User: A single phenylalanine sits amid the helical face that this minibinder is designed to cover on RteC, a protein from Prevotellaceae. How do changes to the binder affect the fit?

Target: MSNKRDLKRTINYICSDLFAECIAASLYSGEPDQENVKALLASILNIHTNYICRISHPEPGVEKKLYFKNLIKNFNKDVSEVIDQINAMQ

Starting binder: SAVRRAVREAIREAEELGFDDAELREVMMELQYLVEELIASGKASEESVVRAIREFLESLREQYQQ

Folding the sequences together gives this model.
Amino acid sequence: MSNKRDLKRTINYICSDLFAECIAASLYSGEPDQENVKALLASILNIHTNYICRISHPEPGVEKKLYFKNLIKNFNKDVSEVIDQINAMQ
Amino acid sequence: SAVRRAVREAIREAEELGFDDAELREVMMELQYLVEELIASGKASEESVVRAIREFLESLREQYQQ
Repeated sequence: MSNKRDLKRTINYICSDLFAECIAASLYSGEPDQENVKALLASILNIHTNYICRISHPEPGVEKKLYFKNLIKNFNKDVSEVIDQINAMQ
Repeated sequence: SAVRRAVREAIREAEELGFDDAELREVMMELQYLVEELIASGKASEESVVRAIREFLESLREQYQQ
């Protein structure tokens, strides 16, 4: 498993890619719903903040290997949901 | 797309400047604000969004590199 710094870097890249994809989709979809775009961008920021915080402050009492395995699984699930919402804008 | 490249460039540059987690979040929030403002005013286009992001990036470099 990568160290915390490498994991944070990966999360930064993925969230920035989602951010960029959301912006691009809103520009190329004709007349995008401005409130939906705003909500989706805010959701991406919240995902970024939430998972960075969980990496920095792991929950005590949970085995670390399992903690980070579940964290990565949950992050990937949240990313998939955002991708689906971006695609629905198009 | 040019928009995707501009956003990725801004985030990568912030990381290379040594921004911590809170600072990087602020960069993402500012990018959101710039784009939302352009969309709300009816001025959003590929060209205007890219220009706004790049001007923000130049401002960031000047502030941090002194």

Reply: The binder lays its first two helices across that face. All structures here are computed models, and the outcomes drawn from them are predictions, not measurements. Each mutant is built on the running best and compared with it.

User: What does E15T do?

Reply: Predicted affinity stays about the same. Binder Glu15 hydrogen-bonds to target Asn12 and rests against Tyr13, while the shorter threonine makes no lasting contact. Those interactions seem dispensable, but the running best is still the starting design.

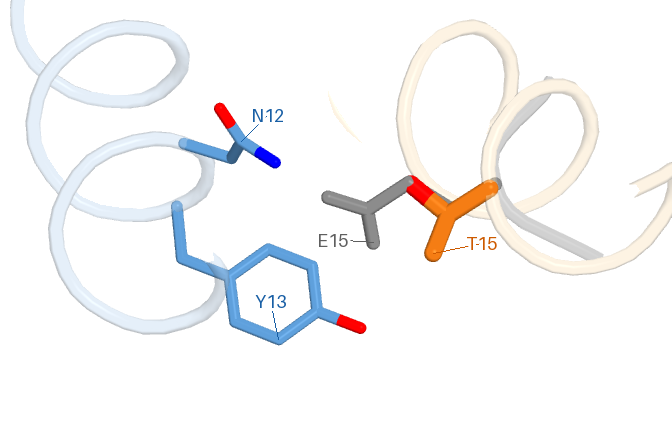
E15T near target Asn12 and Tyr13, with the old side chain gray, the new one orange and target residues blue. In every panel, a dashed line is a polar contact in that particular model; the text follows the consensus of the predictions, so the two can differ.

User: And D21K with I39T?

Reply: This mutant is predicted to bind more weakly. Binder Asp21 forms a salt bridge with target Lys8, and Ile39 lies against target Gln34. The mutant cannot be placed reliably, so its contacts are unknown. Repulsion between the lysines is plausible, though either change could be responsible.

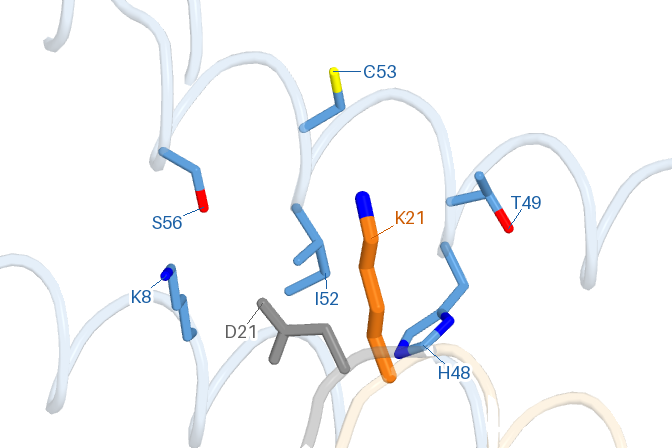
D21K with target Lys8, Ile52 and Ser56.

User: What about D21E?

Reply: It is expected to leave affinity essentially unchanged. Glutamate still touches target Ile52 but loses the salt bridge to Lys8. Its negative charge may suit this spot even without direct pairing. The change is not kept.

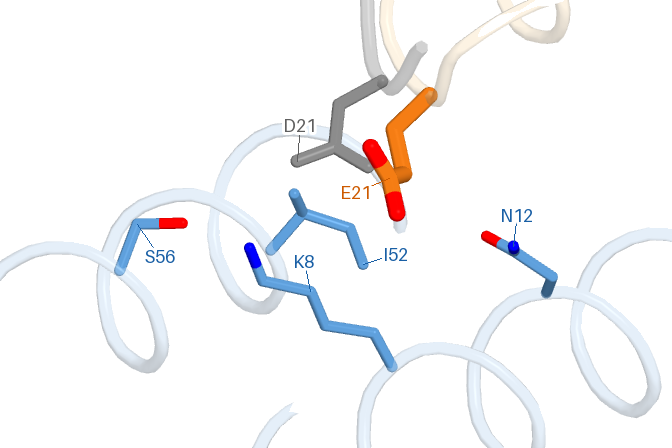
D21E beside target Lys8 and Ile52.

User: How does A44F fare?

Reply: A44F is expected to enhance affinity. Ala44, in a binder loop, only grazes target Leu27, whereas phenylalanine settles against Ile23, Ser26 and Leu27. The ring probably buries greasy surface that a methyl group cannot cover. This becomes the running best.

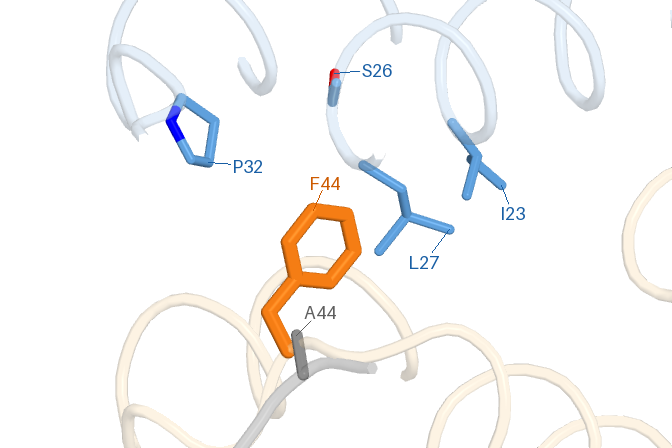
A44F among target Ile23, Ser26, Leu27 and Pro32.

User: What happens with E36W and I39H?

Reply: The pair is computed to be strongly unfavorable, and is dropped. Tryptophan lies against target Lys38 as glutamate did, but without the complementary charge. Histidine hydrogen-bonds to target Gln34, yet gives up isoleucine's contact with Val37. Either loss could matter.

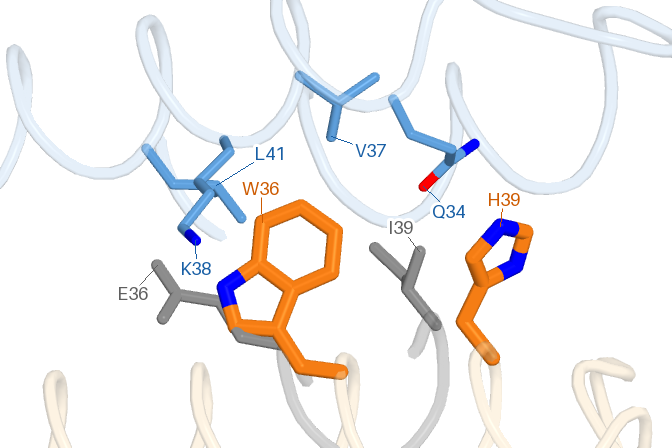
E36W and I39H near target Gln34, Val37 and Lys38.

User: And R12D?

Reply: Tighter binding is predicted. Binder Arg12 hardly reaches target Tyr13, but aspartate sits against it and forms a hydrogen bond, while binder Glu15 loses its own bond to that tyrosine. Binder Arg8 and Glu15 now pack against it too, so the gain may come from enclosing it better. R12D joins the running best.

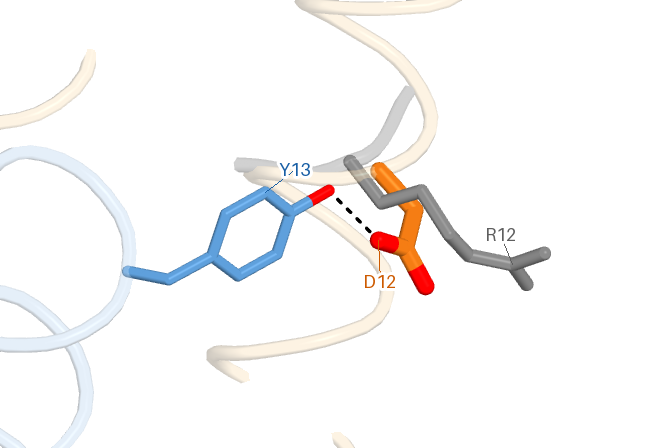
R12D beside target Tyr13.

User: Does M29E matter?

Reply: It is computed to be roughly neutral, and is not kept. Methionine and glutamate both touch target Leu45, perhaps because the carbon stem of either side chain is enough.

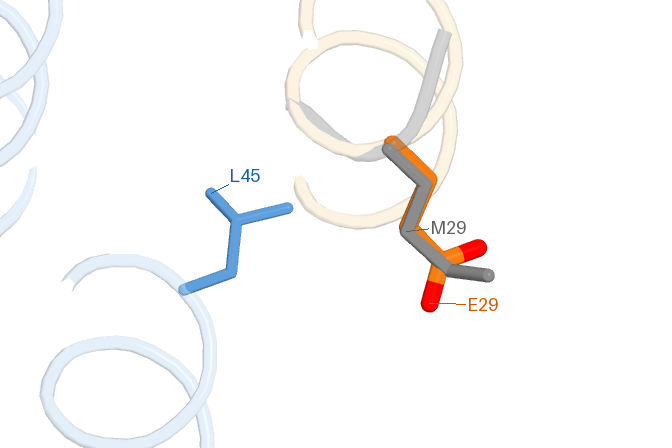
M29E beside target Leu45.

User: What about I11Y with S45F?

Reply: Together they are expected to reduce affinity. Binder Ile11 contacts target Tyr13 and Ser16, but tyrosine retains only Ser16, and binder Asp12 loses its hydrogen bond to Tyr13. Phenylalanine, like the serine it replaces, merely brushes target Leu27. Disturbance around Tyr13 is a likely cause, though the changes are not separated. Neither is kept.

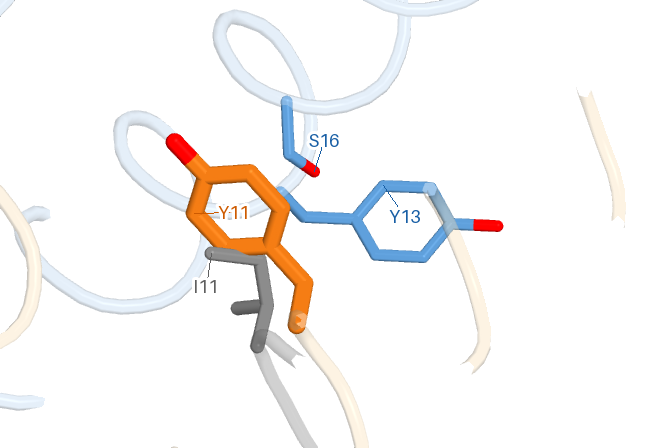
I11Y with target Tyr13 and Ser16.

User: And L24I with M28L?

Reply: This mutant is predicted to bind more tightly. Isoleucine keeps leucine's contact with target Asn12. At binder position 28, leucine keeps target Ser16 and trades Cys15 for His48. Elsewhere, binder Phe44 reaches target Pro32, while binder Arg8 loses its salt bridge to target Asp17. The less flexible side chains may seat the helix better, but neither can be credited alone. Both enter the running best.

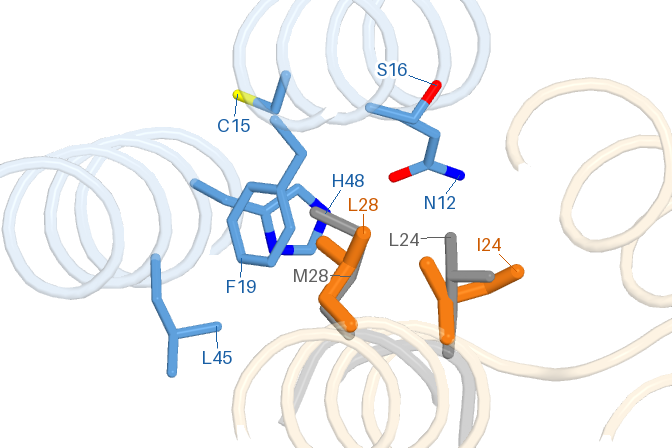
L24I and M28L facing target Asn12, Cys15, Ser16 and His48.

User: What does S45T do?

Reply: Predicted affinity hardly moves. Serine and threonine both just skim target Leu27 from the binder loop, so the extra methyl apparently finds little to bury. Serine stays.

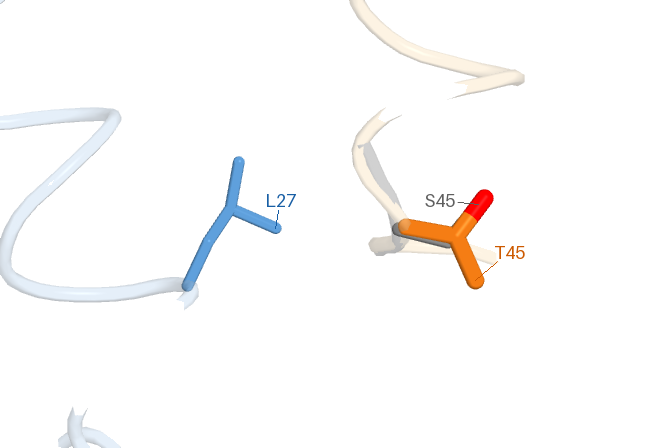
S45T near target Leu27.

User: How about R25W?

Reply: Much weaker binding is predicted. Binder Arg25 lies against target Thr49. Tryptophan instead meets His48 and hydrogen-bonds to the backbone of target Leu45, while binder Met29 and Val35 lose their contacts with target Leu45 and Leu41, respectively. The rigid ring may disturb how the helix sits, so arginine stays.

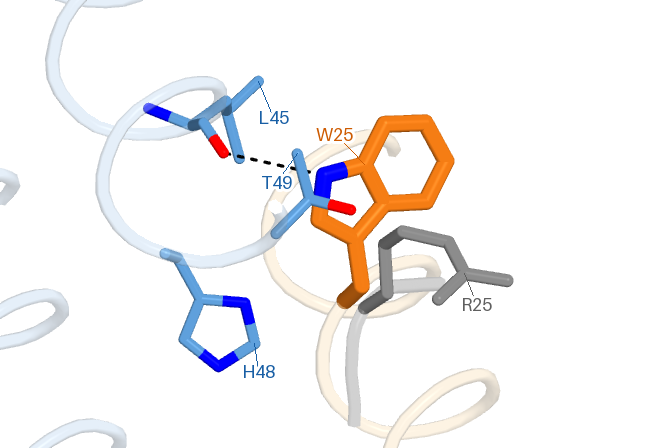
R25W among target Leu45, His48 and Thr49.

User: And D21S with E26A?

Reply: The combination is computed to be unfavorable, and is set aside. Serine still touches target Ile52 but loses Lys8, salt bridge included. Binder position 26 has no lasting target contact in either form. That points toward the missing charge at 21, although an indirect effect of E26A remains possible.

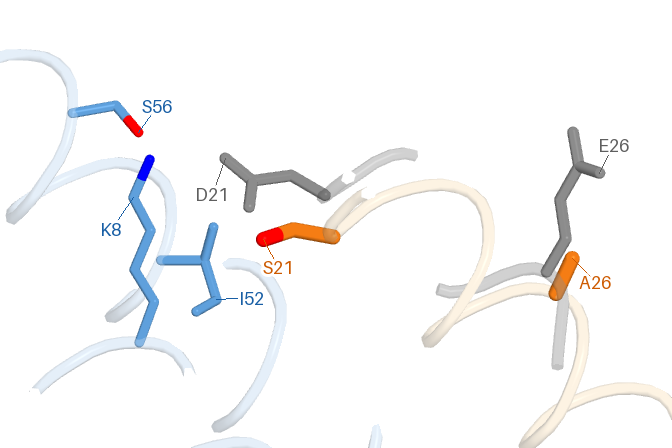
The D21S and E26A mutant, with target Lys8, Ile52 and Ser56.

User: What comes of S59E?

Reply: No real shift in affinity is expected. On the binder's third helix, neither serine nor glutamate engages the target, and the running best stands.

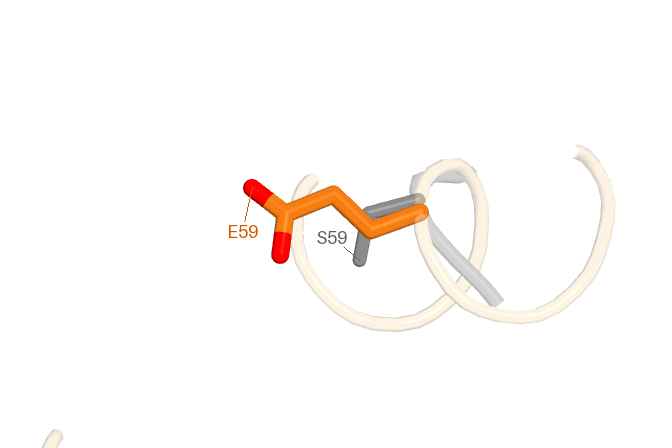
S59E, with no target residue close enough to draw.

User: What about D21W?

Reply: D21W is expected to reduce affinity sharply, and is discarded. Tryptophan keeps contact with target Ile52 but abandons Lys8. Among the mutants at this position, only the acidic one holds its predicted affinity, which suggests that negative charge matters. Bulk may add a further penalty here.

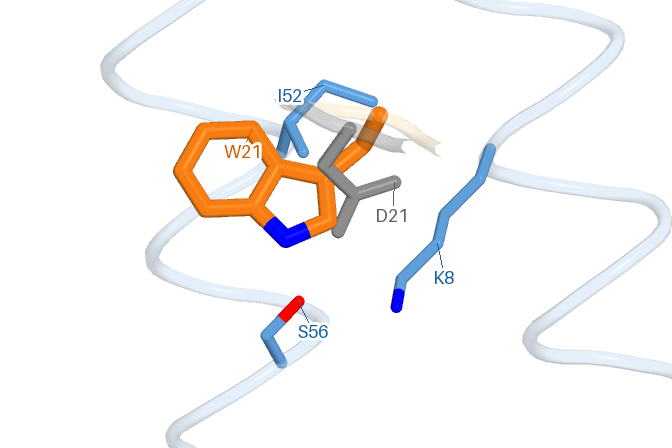
D21W beside target Lys8, Ile52 and Ser56.

User: And E36N with F44M?

Reply: The pair is predicted to bind about as well as the running best, which stays. Asparagine only grazes target Lys38, where glutamate made firm contact. Methionine retains target Leu27 but loses Ile23, Ser26 and Pro32, while binder Val49 picks up Ile23. The contacts do not really explain why these losses cost so little.

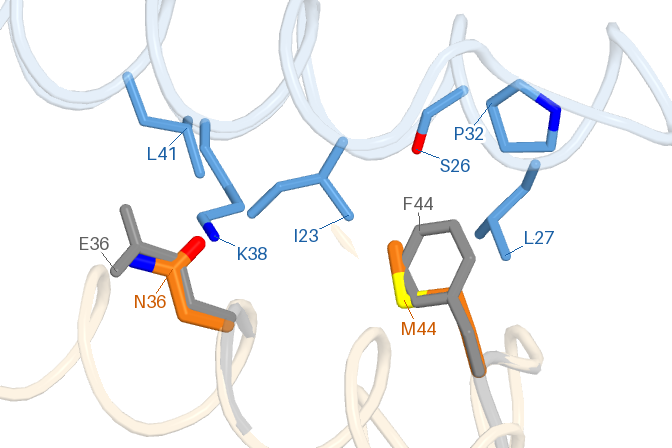
E36N and F44M with target Ile23, Leu27, Pro32 and Lys38.

User: What does M29E do in the current running best?

Reply: Again it is computed to be about neutral, and is left out. Glutamate preserves methionine's contact with target Leu45, so this position appears tolerant in both backgrounds.

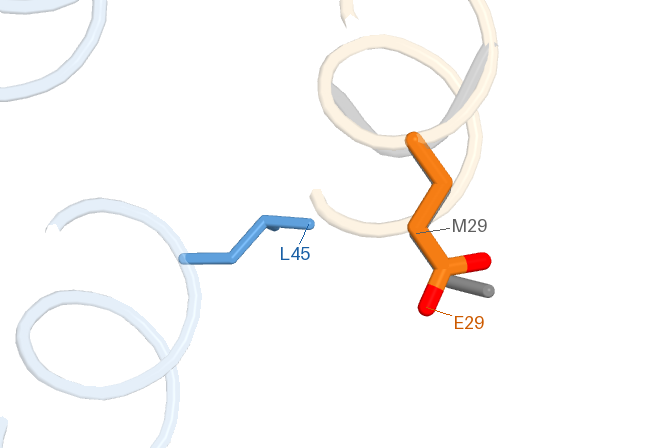
M29E against target Leu45.

User: And L31I with Q32G?

Reply: Expected affinity is much the same, so neither is kept. Isoleucine, like leucine, rests on target Phe19, the site's phenylalanine. Glycine loses most of glutamine's contact with that ring, but binder Leu28 now reaches it and target Leu45, which may compensate.

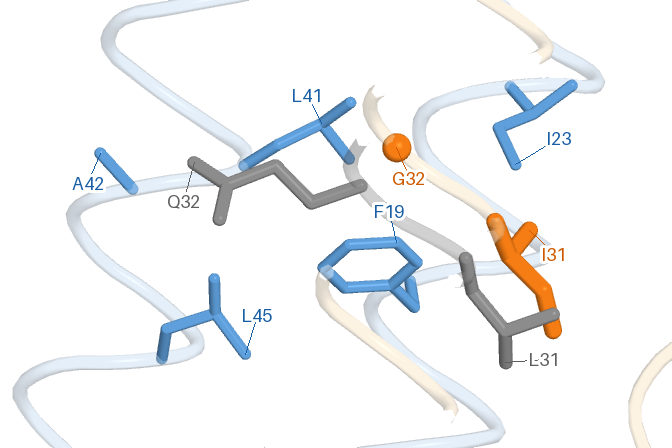
L31I and Q32G near target Phe19, Leu41 and Leu45.

User: Which design is best overall?

Reply: The one carrying R12D, L24I, M28L and A44F. It is predicted to bind far more tightly than the start, with a confidently modeled interface.

Final binder: SAVRRAVREAIDEAEELGFDDAEIREVLMELQYLVEELIASGKFSEESVVRAIREFLESLREQYQQ

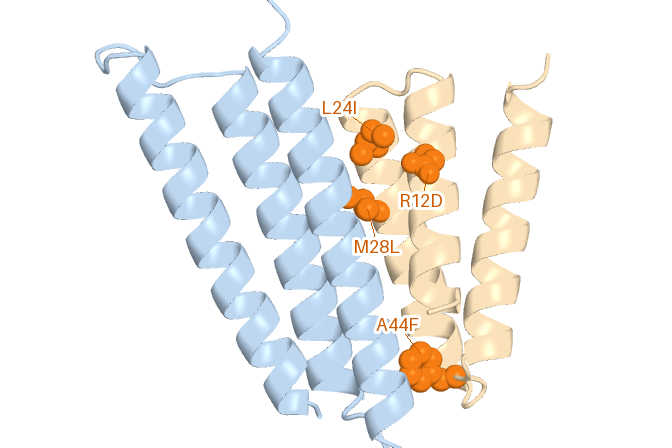
The final complex, with the target pale blue, the binder pale orange and the changed side chains as orange spheres.

User: So what does this target want from a binder?

Reply: The predictions favor a large hydrophobic side chain at binder position 44, over the target patch around Ile23 and Leu27. Phenylalanine improves on alanine, and methionine is tolerated alongside E36N. Around target Tyr13, they favor aspartate at binder position 12, with Ile11 beside it. Near target Lys8, they favor an acidic residue at binder position 21.

Along the binder's second helix, they favor branched aliphatic side chains: Ile24 and Leu28 as a pair, with Leu31, Val35 and Ile39 covering target Phe19, Ile23, Leu41 and Val37. Binder positions 15, 29, 45 and 59 accept the changes tried singly.

The predictions argue against removing the negative charge at 21, and against tryptophan at 21 or 25. Aromatic pairs at 36 and 39, or at 11 and 45, are also disfavored, though the responsible member of each is unknown.